# Shaping a nanobody against E. coli Rof

Rof is a small Escherichia coli protein that inhibits the transcription termination factor Rho. The site considered here is an acidic helix with an exposed hydrophobic patch, plus neighbouring strands and loops.

Target sequence: MNDTYQPINCDDYDNLELACQHHLMLTLELKDGEKLQAKASDLVSRKNVEYLVVEAAGETRELRLDKITSFSHPEIGTVVVSES

Starting nanobody: EVQLVESGGGLVQPGGSLRLSCAASGFTFSERTMSWVRQAPGKGLEWIGRIYPLGNTRYNPSLKSLVTISRDNSKNTLYLQMNSLRAEDTATYYCARGFFLDLNGEERPTTYGSYWGQGTTVTVSS

Here is the predicted structure of the unmutated complex.
């Protein structure tokens, strides 16, 4: 109920899928304030919740797309994630 | 192994309609963005549209009024509905896993990062 997934804007989704296909190292800012650099690895959807799979410091993480504030890379610029 | 098999192509008269299917196996279909692409004889690849895992769609603006993409995740099947067909719609139609936006923001169908079917041929002729 309080944790209901909110789909993100399709253009923002497309930039994440582009990042995964080109294995881009992203600078990510999360809604909890965490900042990290991680390689975009995959986009997955489970039970209507979408995740970005990233690799950072040898560890794999799955980040809910609606919990990402922004991501950036020199090739794509800075994308502030918005709701669809 | 990922397999995509298109079907439903054939001969259709101008103004007609046709529904193409793409059967997917070897991956979790419901988790993936899927695309349709076509290639007319002697022409390059043309992106038609894509459908995201949760069902949203995005279309090539020049084709948007003529096509509808849908998916049935319970059957691992992607669909392309085409209406008001014209001779210029004669092409081989392919389904693909993924999408084709390049780093310049242009829709560039390529084999990079994507799995493709063998295609199904649609001929629009009177």
């Amino acid at each position: 109920m309080n944790d209901t997934y909110q789909p993100i804007n399709c253009d923002d989704y497309d930039n994440l899928e582009l990042a995964c296909q080109h294995h881009l190292m992203l600078t990510l800012e999360l809604k909890d304030g965490e900042k990290l650099q991680a390689k975009a690895s995959d986009l997955v959807s489970r039970k209507n919740v979408e995740y970005l799979v990233v690799e950072a410091a040898g560890e794999t993480r799955e980040l809910r797309l609606d919990k990402i504030t922004s991501f950036s890379h020199p090739e794509i610029g800075t994308v502030v994630v918005s709701e669809s | 192994e990922v397999q995509l098999v298109e079907s439903g192509g054939g001969l259709v008269q101008p103004g007609g309609s046709l529904r193409l299917s793409c059967a997917a196996s070897g991956f979790t279909f419901s988790e993936r963005t899927m695309s349709w692409v076509r290639q007319a004889p002697g022409k390059g690849l043309e992106w038609i549209g894509r459908i995201y895992p949760l069902g949203n769609t995005r279309y090539n603006p020049s084709l948007k009024s003529l096509v509808t993409i849908s998916r049935d995740n319970s059957k691992n099947t992607l669909y392309l509905q085409m209406n008001s067909l014209r001779a210029e719609d004669t092409a081989t139609y392919y389904c693909a896993r993924g999408f084709f936006l390049d780093l310049n923001g242009e829709e560039r169908p390529t084999t990079y990062g994507s799995y493709w079917g063998q295609g199904t041929t649609v001929t629009v002729s009177s």

Numbering runs sequentially along each chain, without an antibody scheme. All structures and binding effects here are computed, not measured.

At the start, the binder's CDR1 reaches Rof's E17, D42 and S45. CDR2 sets arginines against the target's D11 and D14, and CDR3 covers the target's L18 and Q21. Every replacement is made in the binder.

## The loops around the acidic helix

Binder E31 rests against Rof's S45. Is binding worse or better with E31Y? Neither: it is predicted to be about unchanged. The tyrosine cannot be placed reliably, so its contacts are unknown.

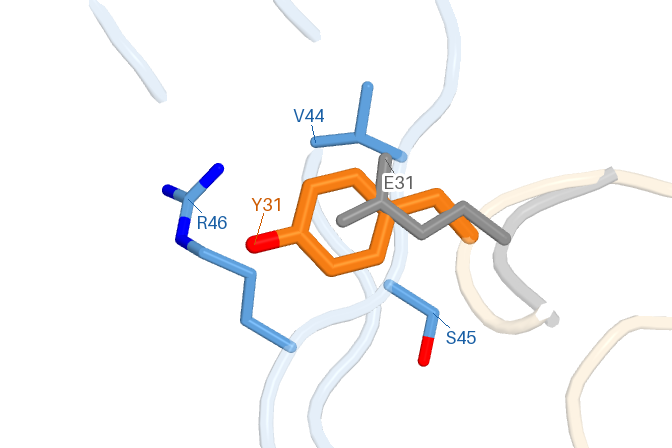
E31Y near Rof's V44, S45 and R46, with the old side chain gray, the new one orange and target residues blue. Dashes in these pictures mark polar contacts in a single prediction; the text counts only contacts that most of the models share.

Binder L54 lies against Rof's N48 and E50, N56 meets its C10, and Y112 grazes its Q21 and H23. Is L54I/N56Y/Y112E a good idea or a bad one? Neither, really: predicted binding holds steady. I54 touches Rof's P7 and N48, Y56 touches its P7 and C10 and hydrogen-bonds to its S84, and E112 has no lasting contact. Losses elsewhere may offset the gains.

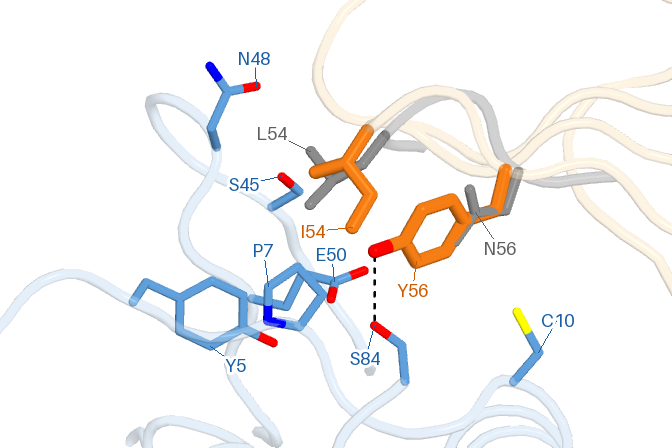
L54I/N56Y near Rof's P7, C10, N48, E50 and S84.

Binder T33 hydrogen-bonds to Rof's E17, and L103 touches its L18, H22 and E75. Does T33R/L103V bind more poorly than the best design so far? No, predicted binding is comparable, though the pose is too uncertain to explain why.

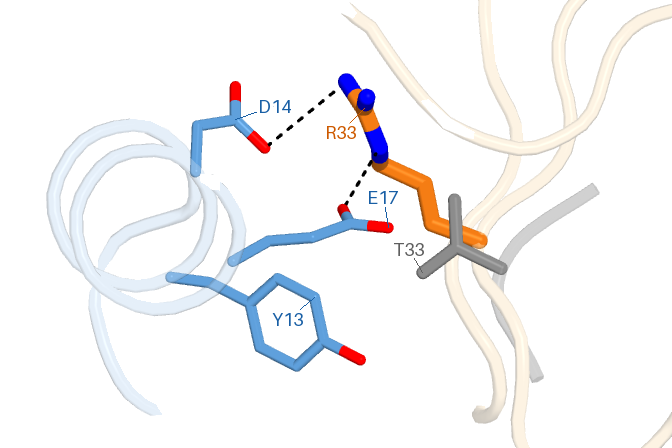
T33R near Rof's Y13, D14 and E17.

Is binding worse or better with T33R/L54R, which alters the contacts with Rof's E17, N48 and E50? Worse, in the prediction, and without a dependable pose. Since T33R also appears in a neutral design, suspicion falls on the charge at 54, but neither replacement is tested alone.

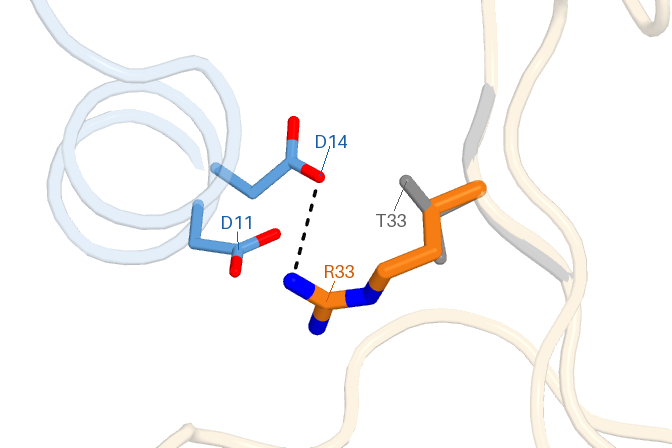
T33R near Rof's D11 and D14, with the old binder laid onto the new pose.

Binder R32 forms a salt bridge with Rof's D42, F99 spans its D14, E17, L18 and Q21, and L103 shares the L18 patch. Would R32K/F99R/L103S help or hurt? Neither: computed binding stays about level. The geometry is uncertain, so this hardly shows that those contacts are dispensable. The starting nanobody remains the best design so far.

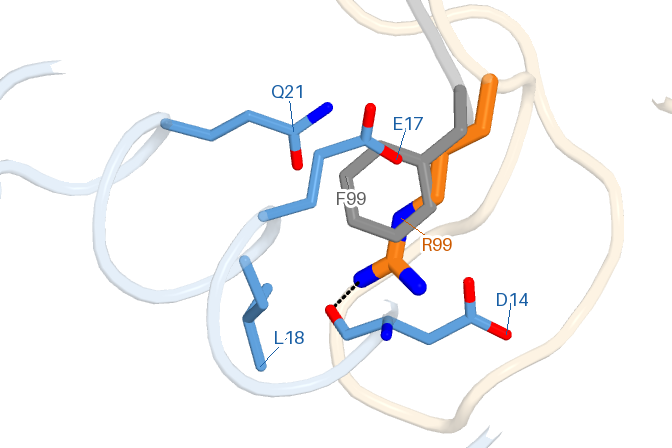
F99R near Rof's D14, E17, L18 and Q21.

Binder R58 pairs with Rof's D11 and D14. Is it true that R58K weakens binding? No, it is predicted to bind more strongly, and is carried forward. Lysine keeps both salt bridges. Its compact charged tip may fit the acidic pair better, although the contacts alone do not explain the gain.

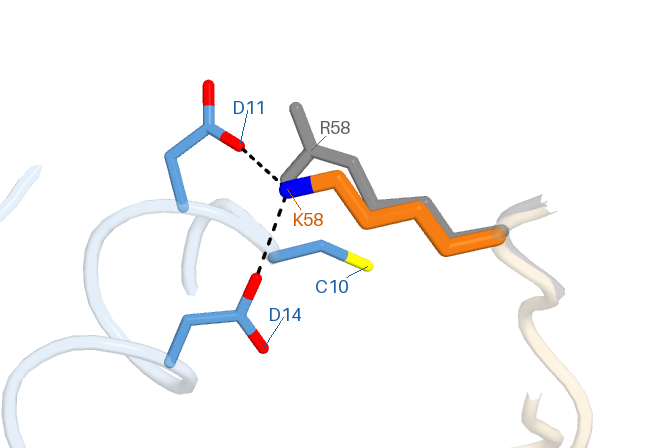
R58K near Rof's C10, D11 and D14.

Binder T33 bonds to Rof's E17, while T110 has no regular partner. Is binding worse or better with T33S/T110V? Better, as modelled, and both replacements stay. S33 keeps the hydrogen bond, V110 brushes Rof's L18 and H22, and binder Y112 gains a backbone hydrogen bond to its Q21. Losing a methyl group at 33 or adding nonpolar surface at 110 could be responsible.

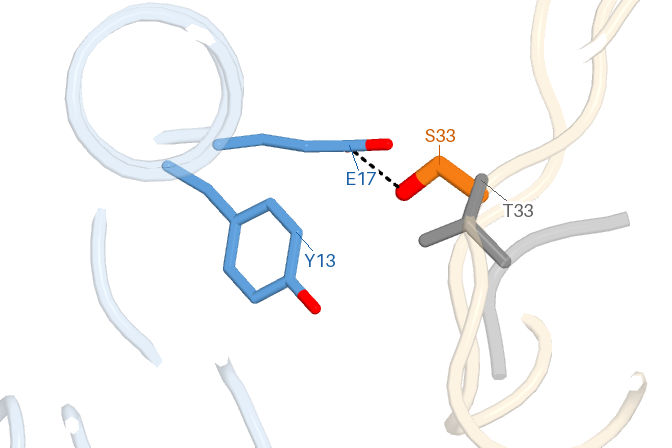
T33S near Rof's Y13 and E17.

## CDR3 and the flanking contacts

Binder F100 now lies across Rof's D14, E17 and L18. Is F100L a good idea or a bad one? A bad one: predicted binding drops. Leucine only skims Rof's D14, suggesting that this loop arrangement needs the ring's reach.

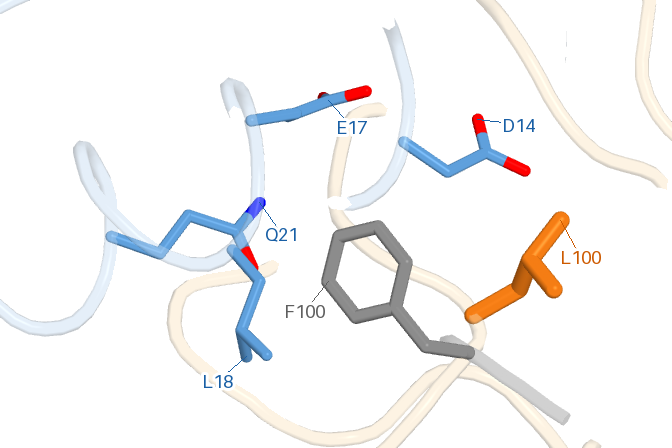
F100L near Rof's D14, E17, L18 and Q21.

Binder E31 now touches Rof's V44, N104 grazes its E75 and I76, and G113 just reaches its Q21. Does E31M/N104M/G113S bind more poorly than the best design so far? Yes, the prediction says so. M31 keeps its partner, M104 has no steady one, and S113 gains a backbone hydrogen bond to Rof's Q21 as binder Y112 loses its own. This exchange reveals no clear culprit.

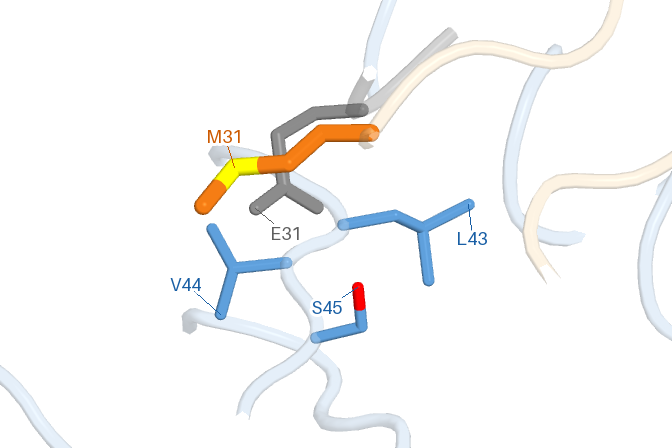
E31M near Rof's L43, V44 and S45.

Binder R32 pairs with Rof's D42, P53 sits on its Y13, and F100 covers its helix. Is binding worse or better with R32N/P53F/F100R? Far worse, by prediction, and no trustworthy pose emerges. Disturbing contacts in all three loops at once may be too much.

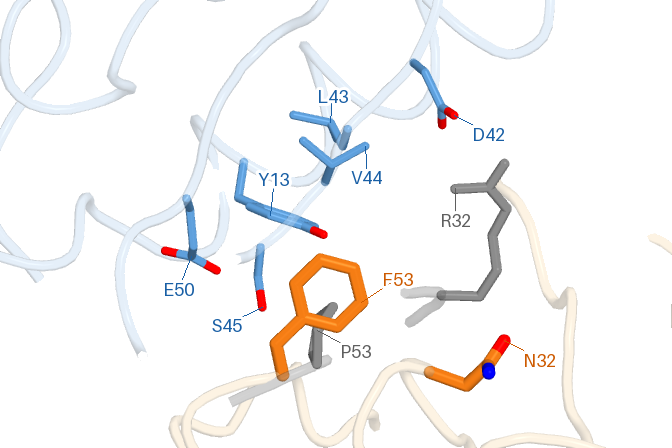
R32N/P53F near Rof's Y13, D42, S45 and E50.

Binder G98 makes a backbone hydrogen bond to Rof's Q21. Would G98I help or hurt? It hurts predicted binding. I98 has no lasting target contact, and binder Y112 also loses its bond to that glutamine. A branched side chain probably reshapes the loop, at a cost that new contacts elsewhere do not repay here.

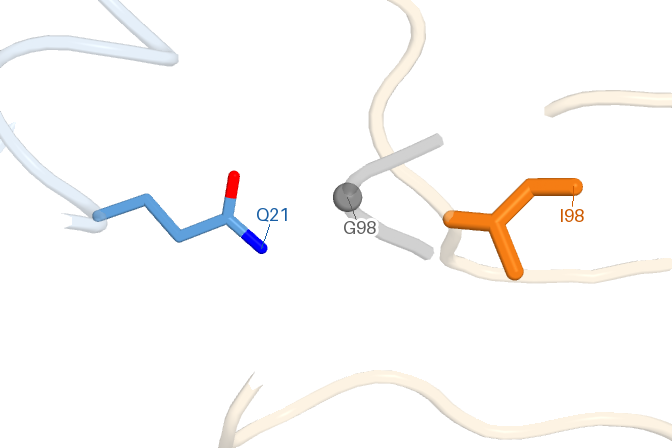
G98I near Rof's Q21.

Binder R32 pairs with Rof's D42, G98 bonds to its Q21, Y112 bonds to its Q21 and H22, and D102 lacks a steady partner. Is it true that R32Y/G98I/D102V/Y112S weakens binding? No, predicted binding strengthens, making this the best design so far.

The pose shifts. V102 rests on Rof's D11 and makes a backbone hydrogen bond to its N15, while binder L101 settles against its L18 and I76. Y32, I98 and S112 make little or no contact. Removing a negative charge near the acidic helix plausibly helps, but credit belongs to the combination, which includes a replacement that does harm alone.

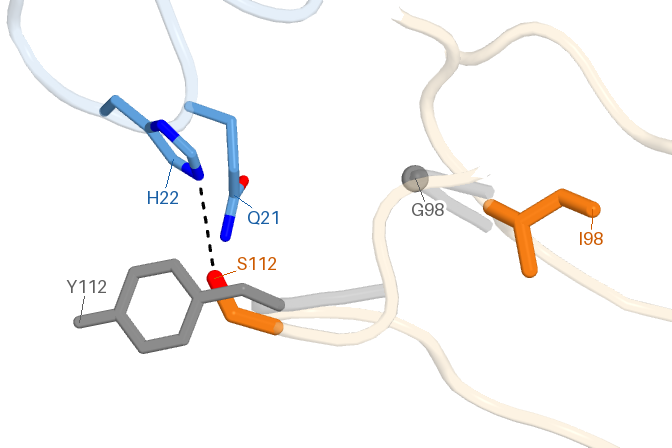
G98I/Y112S near Rof's Q21 and H22.

## The helix face and its rim

Binder S33 hydrogen-bonds to Rof's E17, and L54 leans on its N48 and E50. Is binding worse or better with S33H/L54T? It is predicted to be far worse. Histidine may fit poorly, or threonine may offer too little nonpolar surface, but the pose is too doubtful to tell.

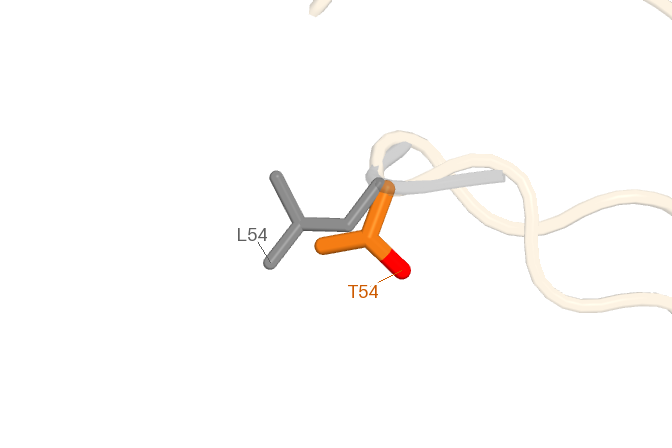
L54T, with the old binder laid onto the new pose and no target residue close enough to draw.

Binder S33 holds Rof's E17, L101 covers its L18 and I76, and V102 meets its D11 and N15. Is S33T/L101K/V102R a good idea or a bad one? A bad one: computed binding falls sharply. T33 keeps its bonds, and R102 adds a salt bridge to Rof's D11. K101 bonds to the backbone of Rof's E75 but leaves its I76, and binder R50 loses a salt bridge to its E17. Placing a charge on the hydrophobic patch may be costly.

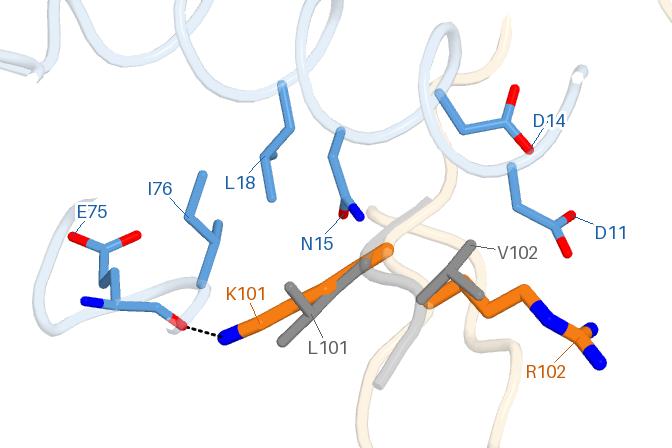
L101K/V102R near Rof's D11, N15, L18, E75 and I76.

Binder G113 scarcely reaches Rof's Q21. Does G113H bind more poorly than the best design so far? No, modelled binding is comparable, and glycine stays. Histidine touches and hydrogen-bonds to that glutamine, perhaps merely replacing bonds to water.

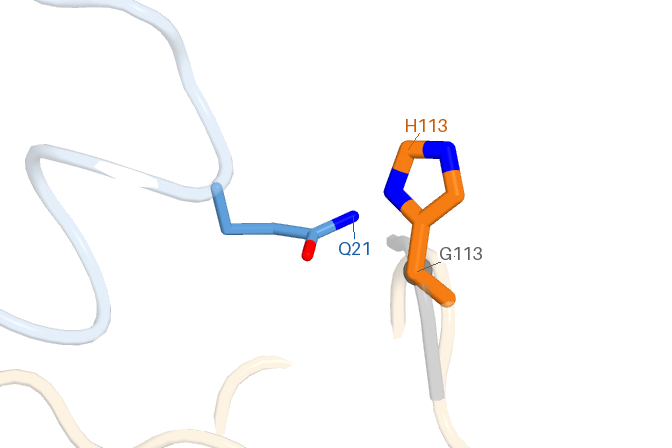
G113H near Rof's Q21.

Binder F100 now rests only on Rof's D14, E107 sits near its like-charged D11, and P109 has no steady contact. Is binding worse or better with F100L/E107P/P109I? Better, in the prediction, and all three are kept. L100 holds the same contact, while P107 and I109 have no lasting partners. Binder K58 regains a salt bridge to Rof's D14 that was lost when the pose shifted. Relief of charge repulsion is a likely contributor, and the ring at 100 may matter less in this pose.

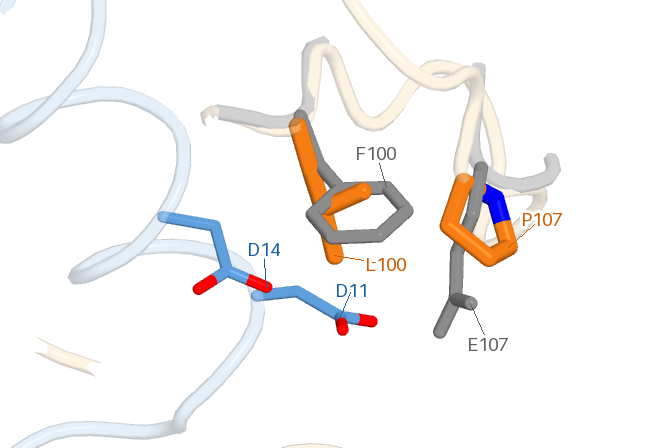
F100L/E107P near Rof's D11 and D14.

Binder S33 bonds to Rof's E17, L100 touches its D14, and V102 meets its D11, D14 and N15. Would S33T/L100F/V102R help or hurt? Predicted binding drops. T33 and F100 preserve their contacts, and R102 forms salt bridges with Rof's D11 and D14. However, binder K58 loses its bridge to the latter, and S112 loses a hydrogen bond to Rof's H22. The two positive side chains may compete for the same acids.

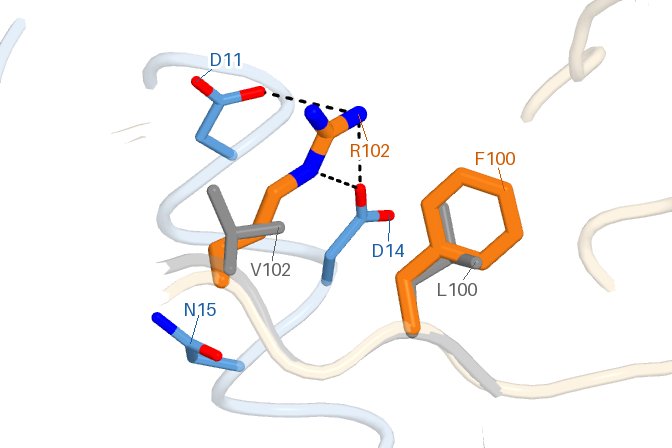
L100F/V102R near Rof's D11, D14 and N15.

## The whole interface

The best design overall carries R32Y/T33S/R58K/G98I/F100L/D102V/E107P/P109I/T110V/Y112S. It is predicted to bind far better than the start, with a confidently modelled interface.

Final sequence: EVQLVESGGGLVQPGGSLRLSCAASGFTFSEYSMSWVRQAPGKGLEWIGRIYPLGNTKYNPSLKSLVTISRDNSKNTLYLQMNSLRAEDTATYYCARIFLLVLNGEPRIVTSGSYWGQGTTVTVSS

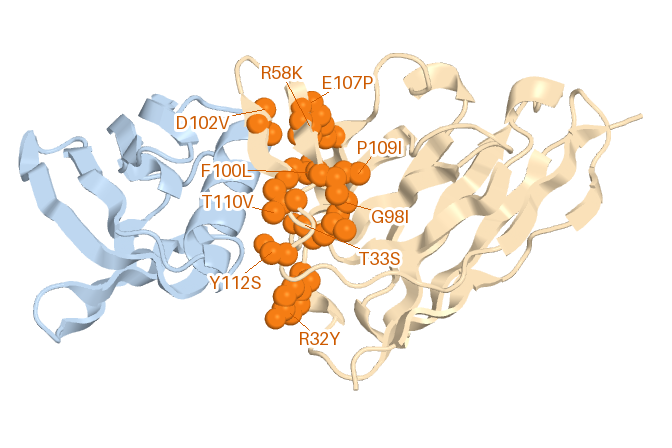
The final complex, with Rof pale blue, the binder pale orange and side chains that differ from the start as orange spheres.

The predictions favor a binder that meets Rof's D11, D14 and E17 with positive charges at R50 and K58 and hydrogen-bonding hydroxyls at S33 and Y52. Lysine is preferred to arginine at 58. Beside these, binder Y52 and P53 cover the target's Y13, and a nonpolar side chain at 54 lies against its N48 and E50.

In CDR3 they favor hydrophobic side chains: F99, L101 and V110 around Rof's L18, with L100 and V102 along the acidic end of the helix. Hydrogen bonds from binder 102 and 112 reach the target's N15 and H22.

They appear to disfavor acidic residues at binder 102 and 107, charged or polar ones at 54, and extra positive charge at 101 or 102, even when it adds salt bridges. These lessons come from combined replacements, and, as binder positions 98 and 100 show, a side chain has to be judged together with the loop around it.